# Nanobody design review: a bacterial Roadblock/LAMTOR2 domain-containing protein

The starting design is a 117-residue nanobody that sets its CDR2 and CDR3 loops against a largely nonpolar patch of a bacterial Roadblock/LAMTOR2 domain-containing protein. All structures and effects of sequence changes described here are computed, not measured.

Target sequence: MKKESHKMCDITNMKEDKVELDTILEGLKDELPEFVAAAIAGSDGLTISTLTKDSSVDMSMVGAEFASIVSMVSKAGREINAGKLHSSIFSTDNYHILTSQVGETPFFQIICLRSDGNIGKARYLMGKTEARIKEAIL

Starting nanobody: QVQLVESGGGLVQAGGSLRLSCAASGIIFSLYTMAWYRQDPGKQRALVARIFPFGFPTYDDSVKGRFTISRDNAKNTVHLQMNSLKPEDTAVYYCNAFNFSTSDEYWGQGTQVTVSS

Modelled complex:
Amino acid sequence: MKKESHKMCDITNMKEDKVELDTILEGLKDELPEFVAAAIAGSDGLTISTLTKDSSVDMSMVGAEFASIVSMVSKAGREINAGKLHSSIFSTDNYHILTSQVGETPFFQIICLRSDGNIGKARYLMGKTEARIKEAIL
Amino acid sequence: QVQLVESGGGLVQAGGSLRLSCAASGIIFSLYTMAWYRQDPGKQRALVARIFPFGFPTYDDSVKGRFTISRDNAKNTVHLQMNSLKPEDTAVYYCNAFNFSTSDEYWGQGTQVTVSS
């Protein structure tokens, strides 16, 4: 039953946003057995949240490098009229590295899995987390 | 020592404009997300607008289209252009700096904005 909608002042602050972003990454780690690391990064390469299970991966460096890669792929895609970049998968001997754009924002997610990790599940989970990330950054 | 110094507040008629400025010192400005918060008496501070280091702004729904946040990394300043002001915009406005990597946070002392009907 609704008598009247009351709009409370939004008490969101940036510390609460950071906690939410960190919580989202913890959830990814908990759902992905082969999880190595994750980050949320801006187009400038600065990470706003990182989580590393295996300390062999430096997610601040990965964020910086992959911001450049995402930019280059987006540029190449425009040259062939591919439309906007949504996601990418890079598979190496040791890792799968997945990126996913956060809606129409200049932010993206990165997940690093061991090479035997479940890419399909990781893609699904990144899709499920997008709305929560947008709410924390918008 | 970190300082955030606000200026540009004051009294203005409804429909008018104000430009708030915040000068930052003692931080590596390009690493900080800058923001303006407002505080009503007896309430917690609420985010009004913020701007990430690379210049991406976000706004509370109540100010979208009326307020514009901008930053000048060369001068270590952040600004809030407040247009089409309403009496409900009356509050103390605070400059805030937040580093998402370290969780370091700093506040200015605030500047009063009063919008008369």

Numbering is sequential along each chain and follows no antibody scheme. In CDR2, binder F52, F54 and F56 gather around target F107, while binder R50 forms a salt bridge with target D17. In CDR3, binder F98 and F100 lie against the helical stretch carrying target M14 and K18. Binder L31, in CDR1, rests on target L46.

## 1. F to L at position 98, S to D at position 101

With these CDR3 replacements, the mutant is predicted to bind far less strongly than the starting design. Binder L98 keeps target M14 and K15 but no longer reaches K18. Binder S101 hydrogen-bonds to the target T47 backbone, whereas D101 only grazes that area. Either loss could matter, and the starting design remains the current lead.

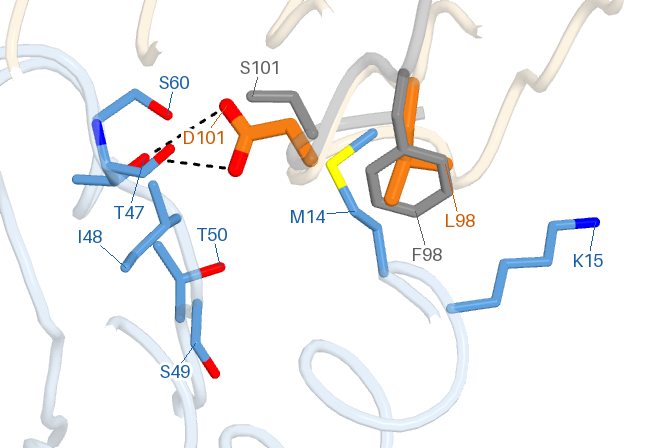
F to L at 98 and S to D at 101, with old side chains in gray, new ones in orange, and target residues including M14, K15, T47 and S60 in blue. The close-ups each come from a single predicted structure, whose polar contacts are dashed; the text goes by what most predictions agree on, which may be fewer bonds.

## 2. S to I at position 30, F to N at position 56

Incorporating this pair is expected to reduce affinity sharply. In CDR1, either residue at 30 merely brushes target L46. In CDR2, binder F56 covers target P106, F107 and L138, but the smaller, polar N56 retains only P106. Lost nonpolar cover is the likelier cause, and neither replacement is kept.

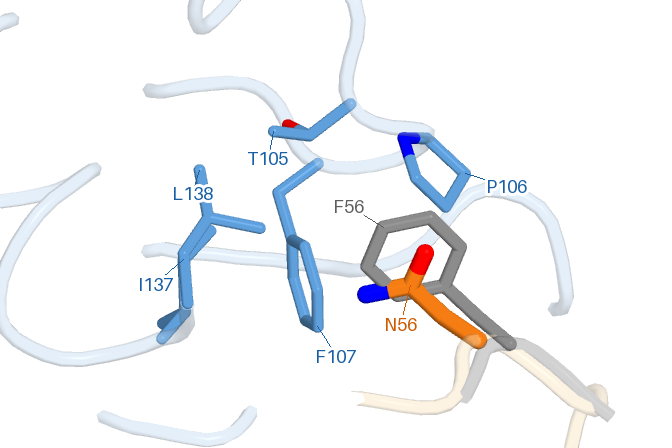
F to N at 56, beside target P106, F107 and L138.

## 3. F to W at position 52, S to R at position 101

For this mutant, predicted binding is higher, and it becomes the current lead. Binder F52 meets only target F107. The larger W52 adds I48 and I137 and hydrogen-bonds to the I137 backbone, as its ring NH allows. Binder R101 trades the hydrogen bond to target T47 for one to S60, while binder L31 eases off target L46. Either replacement could supply the gain.

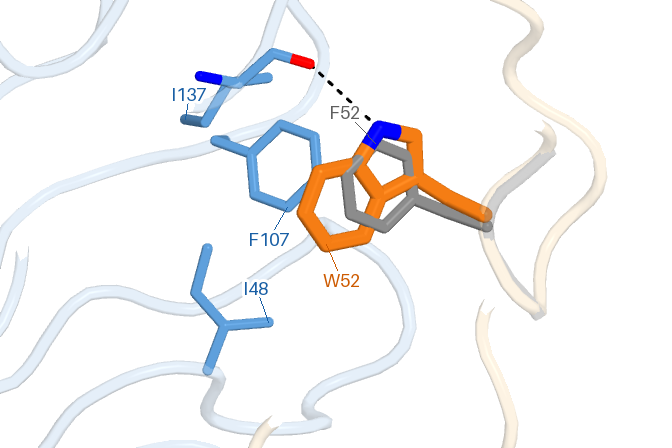
F to W at 52, among target I48, F107 and I137.

## 4. W to Y at position 52, R to K at position 101

The binder is changed by two conservative replacements, and a large impairment of predicted binding follows. The model cannot place this mutant reliably, so its contacts offer no explanation. Tyrosine might push a hydroxyl into the nonpolar site around target I48 and F107, but the lysine's share is unknown. The current lead stands.

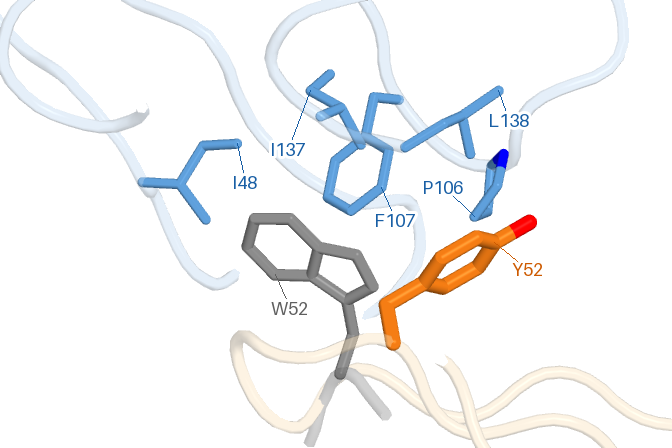
W to Y at 52, with target I48, F107 and I137.

## 5. L to I at position 31, F to Y at position 54

The model suggests that this pair leaves affinity about where it was. Either residue at 31 only skims target L46. Binder Y54 meets target G42, D44, P106 and F107 just as F54 does, although binder F56 loses touch with F107. The added hydroxyl seems tolerated without finding a partner. Neither replacement is carried forward.

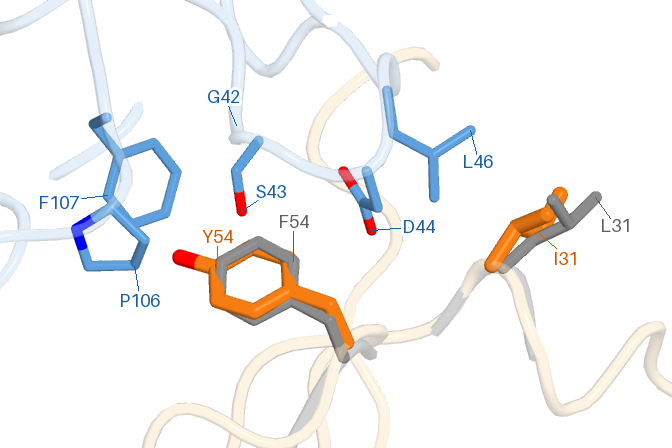
F to Y at 54 and L to I at 31, near target G42, D44, L46, P106 and F107.

## 6. L to G at position 31, F to V at position 100

This mutant is predicted to bind much less strongly than the current lead and is dropped. Binder F100 spans target M14, D17, K18, L21 and I48, and its backbone hydrogen-bonds to K18. The short V100 retains only I48, probably leaving a hollow. G31 gives up just a faint contact with target L46, though glycine could also loosen CDR1.

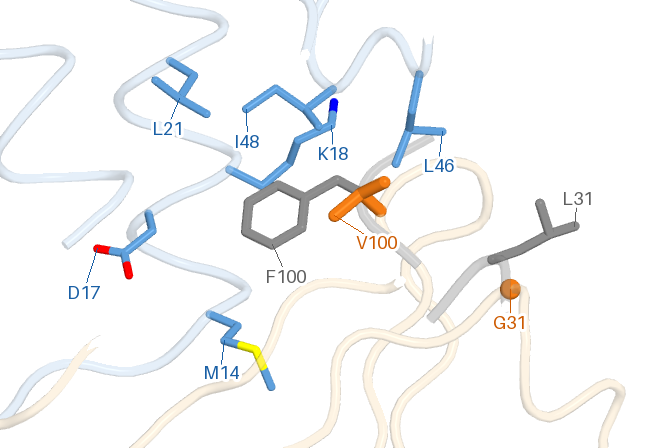
F to V at 100 and L to G at 31, with target M14, K18, L21, L46 and I48.

## 7. S to N at position 30, F to Y at position 98

Incorporating these replacements is not expected to alter affinity appreciably, so the current lead stays. Binder Y98 preserves the phenylalanine's contacts with target M14, K15 and K18, suggesting that either ring suits the methionine and the lysines' aliphatic stems. Binder N30 comes just within reach of target L46. Elsewhere, binder L31 regains L46 and binder R50 stops leaning on target I137.

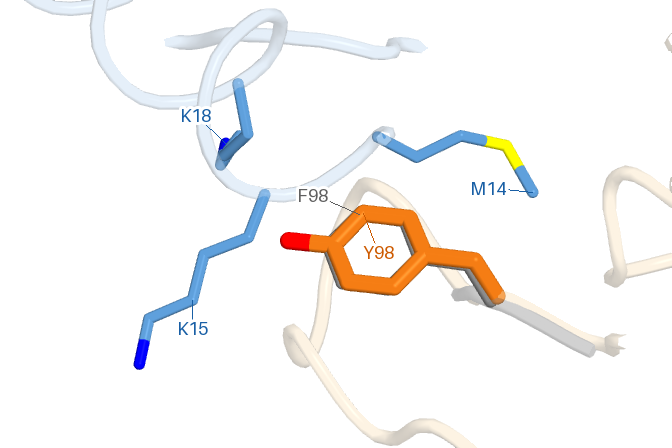
F to Y at 98, against target M14, K15 and K18.

## 8. S to R at position 30, R to N at position 50

For this pair, computed binding is lower, and the mutant is set aside. Binder R30 hardly engages target L46. Binder R50 touches target M14, pairs with D17 and hydrogen-bonds to the backbones of A136 and I137, whereas the short, neutral N50 holds no lasting contact. Binder W52 and T58 also lose hydrogen bonds to the target's C-terminal backbone, so the arginine may organize this whole corner.

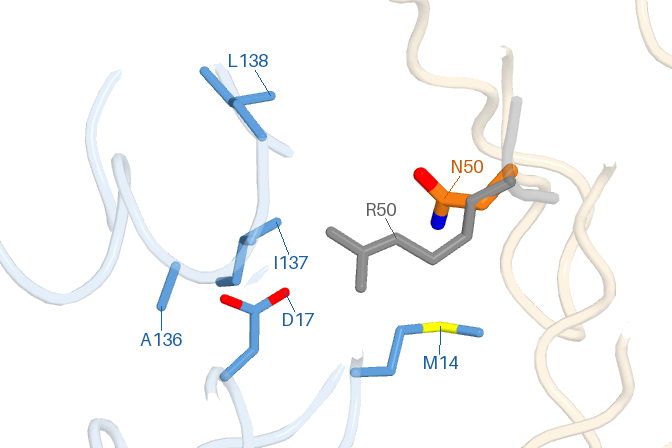
R to N at 50, with target M14, D17, A136 and I137.

## 9. F to M at position 54, F to Y at position 56

These two CDR2 replacements bring a predicted enhancement of binding, and the mutant becomes the current lead. Binder M54 keeps target D44, P106 and F107 but releases G42. Binder Y56 keeps target T105, P106 and L138 while exchanging F107 for I137. Binder R50 takes over from T58 in bonding to the target L138 backbone, and binder L31 settles onto target L46. Flexible methionine may let the loop seat better, but the two effects cannot be separated.

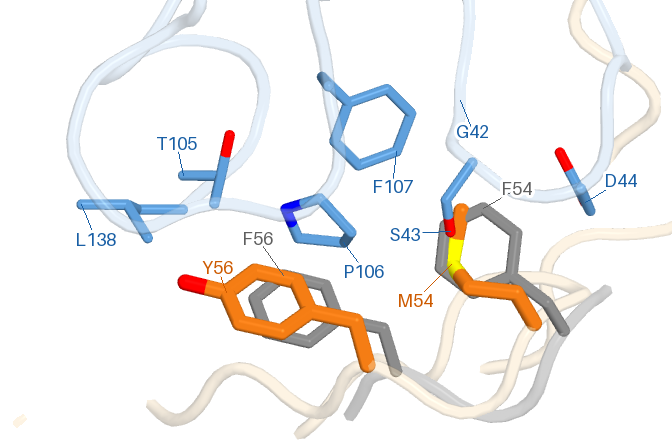
F to Y at 56 and F to M at 54, around target D44, T105, P106, F107 and L138.

## 10. P to I at position 53, S to R at position 103

The model suggests that this pair leaves affinity far lower than before. Binder I53 adds target D44 to the proline's contact with L46. In CDR3, binder S103 is marginal, while R103 forms a salt bridge with target D22 but sits close to the positive K18. Binder F100 loses its hydrogen bond to K18, and binder R50 its bond to target L138. Repulsion, or a CDR2 reshaped without proline, may outweigh the new contacts. Both replacements are discarded.

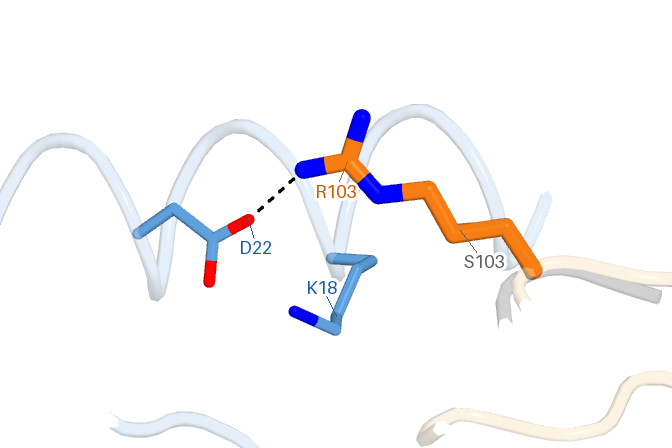
S to R at 103, with target K18 and D22.

## 11. W to P at position 52, M to N at position 54

This mutant is predicted to bind far more weakly than the current lead and is not kept. Its position on the target is too uncertain to read contacts from. Binder W52 and M54 both cover target F107, so removing the large ring and making 54 polar plausibly uncovers that patch. Proline may also distort CDR2.

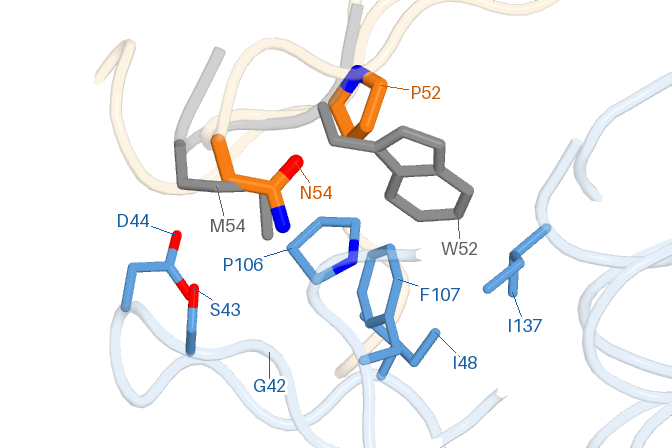
M to N at 54 and W to P at 52, with target D44, I48, P106, F107 and I137.

## 12. Y to S at position 56, F to K at position 98

Incorporating this pair is expected to reduce affinity greatly, and no dependable binding arrangement emerges. Serine is probably too small to replace binder Y56 across target P106, I137 and L138. Binder K98 would bring positive charge toward target K15 and K18. Either could be responsible, and the current lead is unchanged.

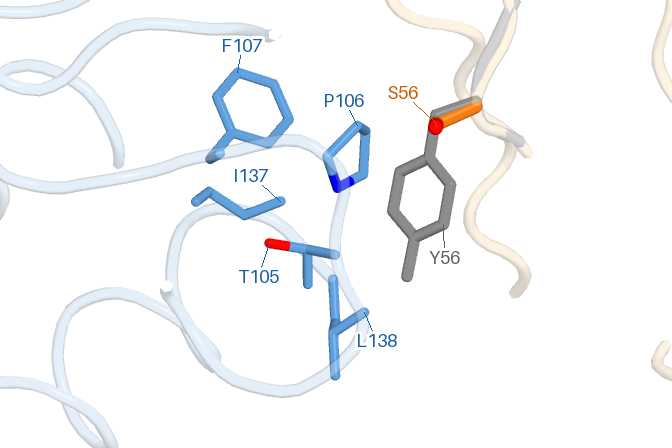
Y to S at 56, overlaid on the earlier design's pose, near target P106, I137 and L138.

## 13. F to E at position 98, R to I at position 101

For this mutant, predicted binding is much lower, so it is rejected. The model again finds no trustworthy placement. Glutamate might seem to complement target K15 and K18, but it removes the ring lying against their stems and M14. Isoleucine cannot reproduce binder R101's hydrogen bond to target S60, so the loss cannot be assigned to 98 alone.

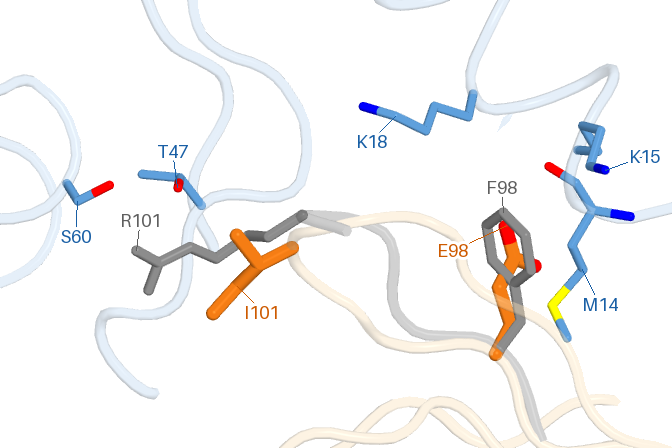
R to I at 101 and F to E at 98, overlaid on the earlier design's pose, with target M14, K15, K18 and S60.

## 14. W to F at position 52, Y to F at position 56

Both positions return to their starting residue, with no net effect on predicted binding. Binder F52 holds target F107 and I137 but loses I48 and the hydrogen bond. Binder F56 holds target T105, P106 and L138 but loses I137. With M54 and R101 present, plain aromatic rings appear sufficient, which cautions against crediting W52 or Y56 alone for the earlier gains. The current lead is retained.

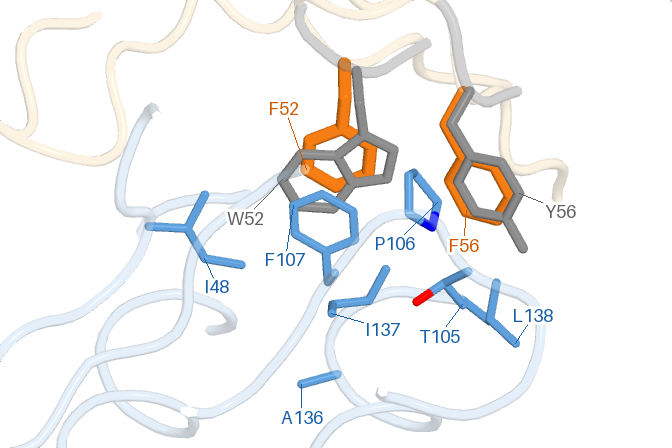
Y to F at 56 and W to F at 52, among target I48, P106, F107, I137 and L138.

## 15. L to M at position 31, R to P at position 101

The model suggests that these replacements leave affinity essentially unchanged, and they are not adopted. Binder M31 touches target L46 more lightly than leucine does. Binder P101 gives up the hydrogen bond to target S60 and rests on L46 instead, perhaps compensating. Positive charge at 101 therefore seems dispensable.

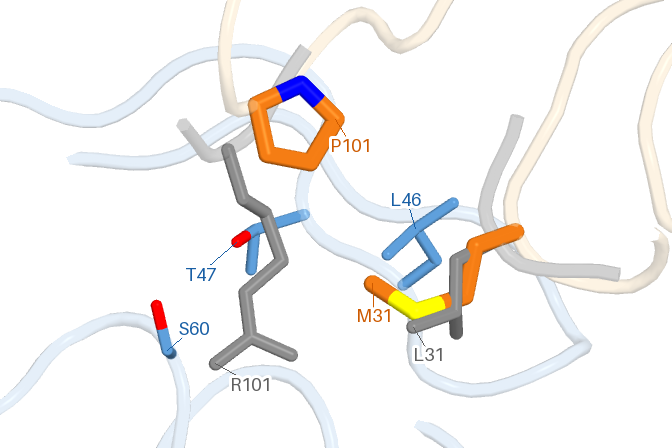
R to P at 101 and L to M at 31, with target L46, T47 and S60.

## What the target wants from a binder

The best design overall is mutant 9, which carries W52, M54, Y56 and R101. Its interface is modelled with confidence, and it is predicted to bind far more strongly than the starting design.

Final nanobody: QVQLVESGGGLVQAGGSLRLSCAASGIIFSLYTMAWYRQDPGKQRALVARIWPMGYPTYDDSVKGRFTISRDNAKNTVHLQMNSLKPEDTAVYYCNAFNFRTSDEYWGQGTQVTVSS

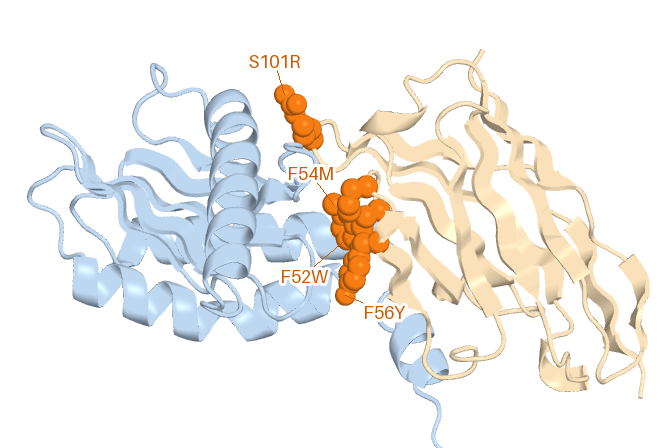
The final complex, with the target in pale blue, the binder in pale orange and side chains that differ from the start as orange spheres.

Every mutant pairs two replacements, so preferences at single positions are inferences. The predictions favor broad nonpolar cover of two adjoining areas. Over target P106, F107, I137 and L138, they favor W or F at binder position 52, methionine or an aromatic ring at 54, and Y or F at 56. Along target M14, K15, K18 and L21, they favor F or Y at binder position 98 and F at 100. Between these areas, binder R50 supplies the reach and charge to engage target D17 and the C-terminal backbone.

Binder positions 30 and 31 look peripheral. At 101, both arginine and proline are accommodated, while D, K and I appear only alongside other suspect replacements.

The predictions argue against small side chains at binder positions 56 and 100, charge or loss of the ring at 98, and shortening R50. Y or P at 52, N at 54, replacing P53 and placing positive charge near target K18 also call for caution, since each accompanies a large predicted loss.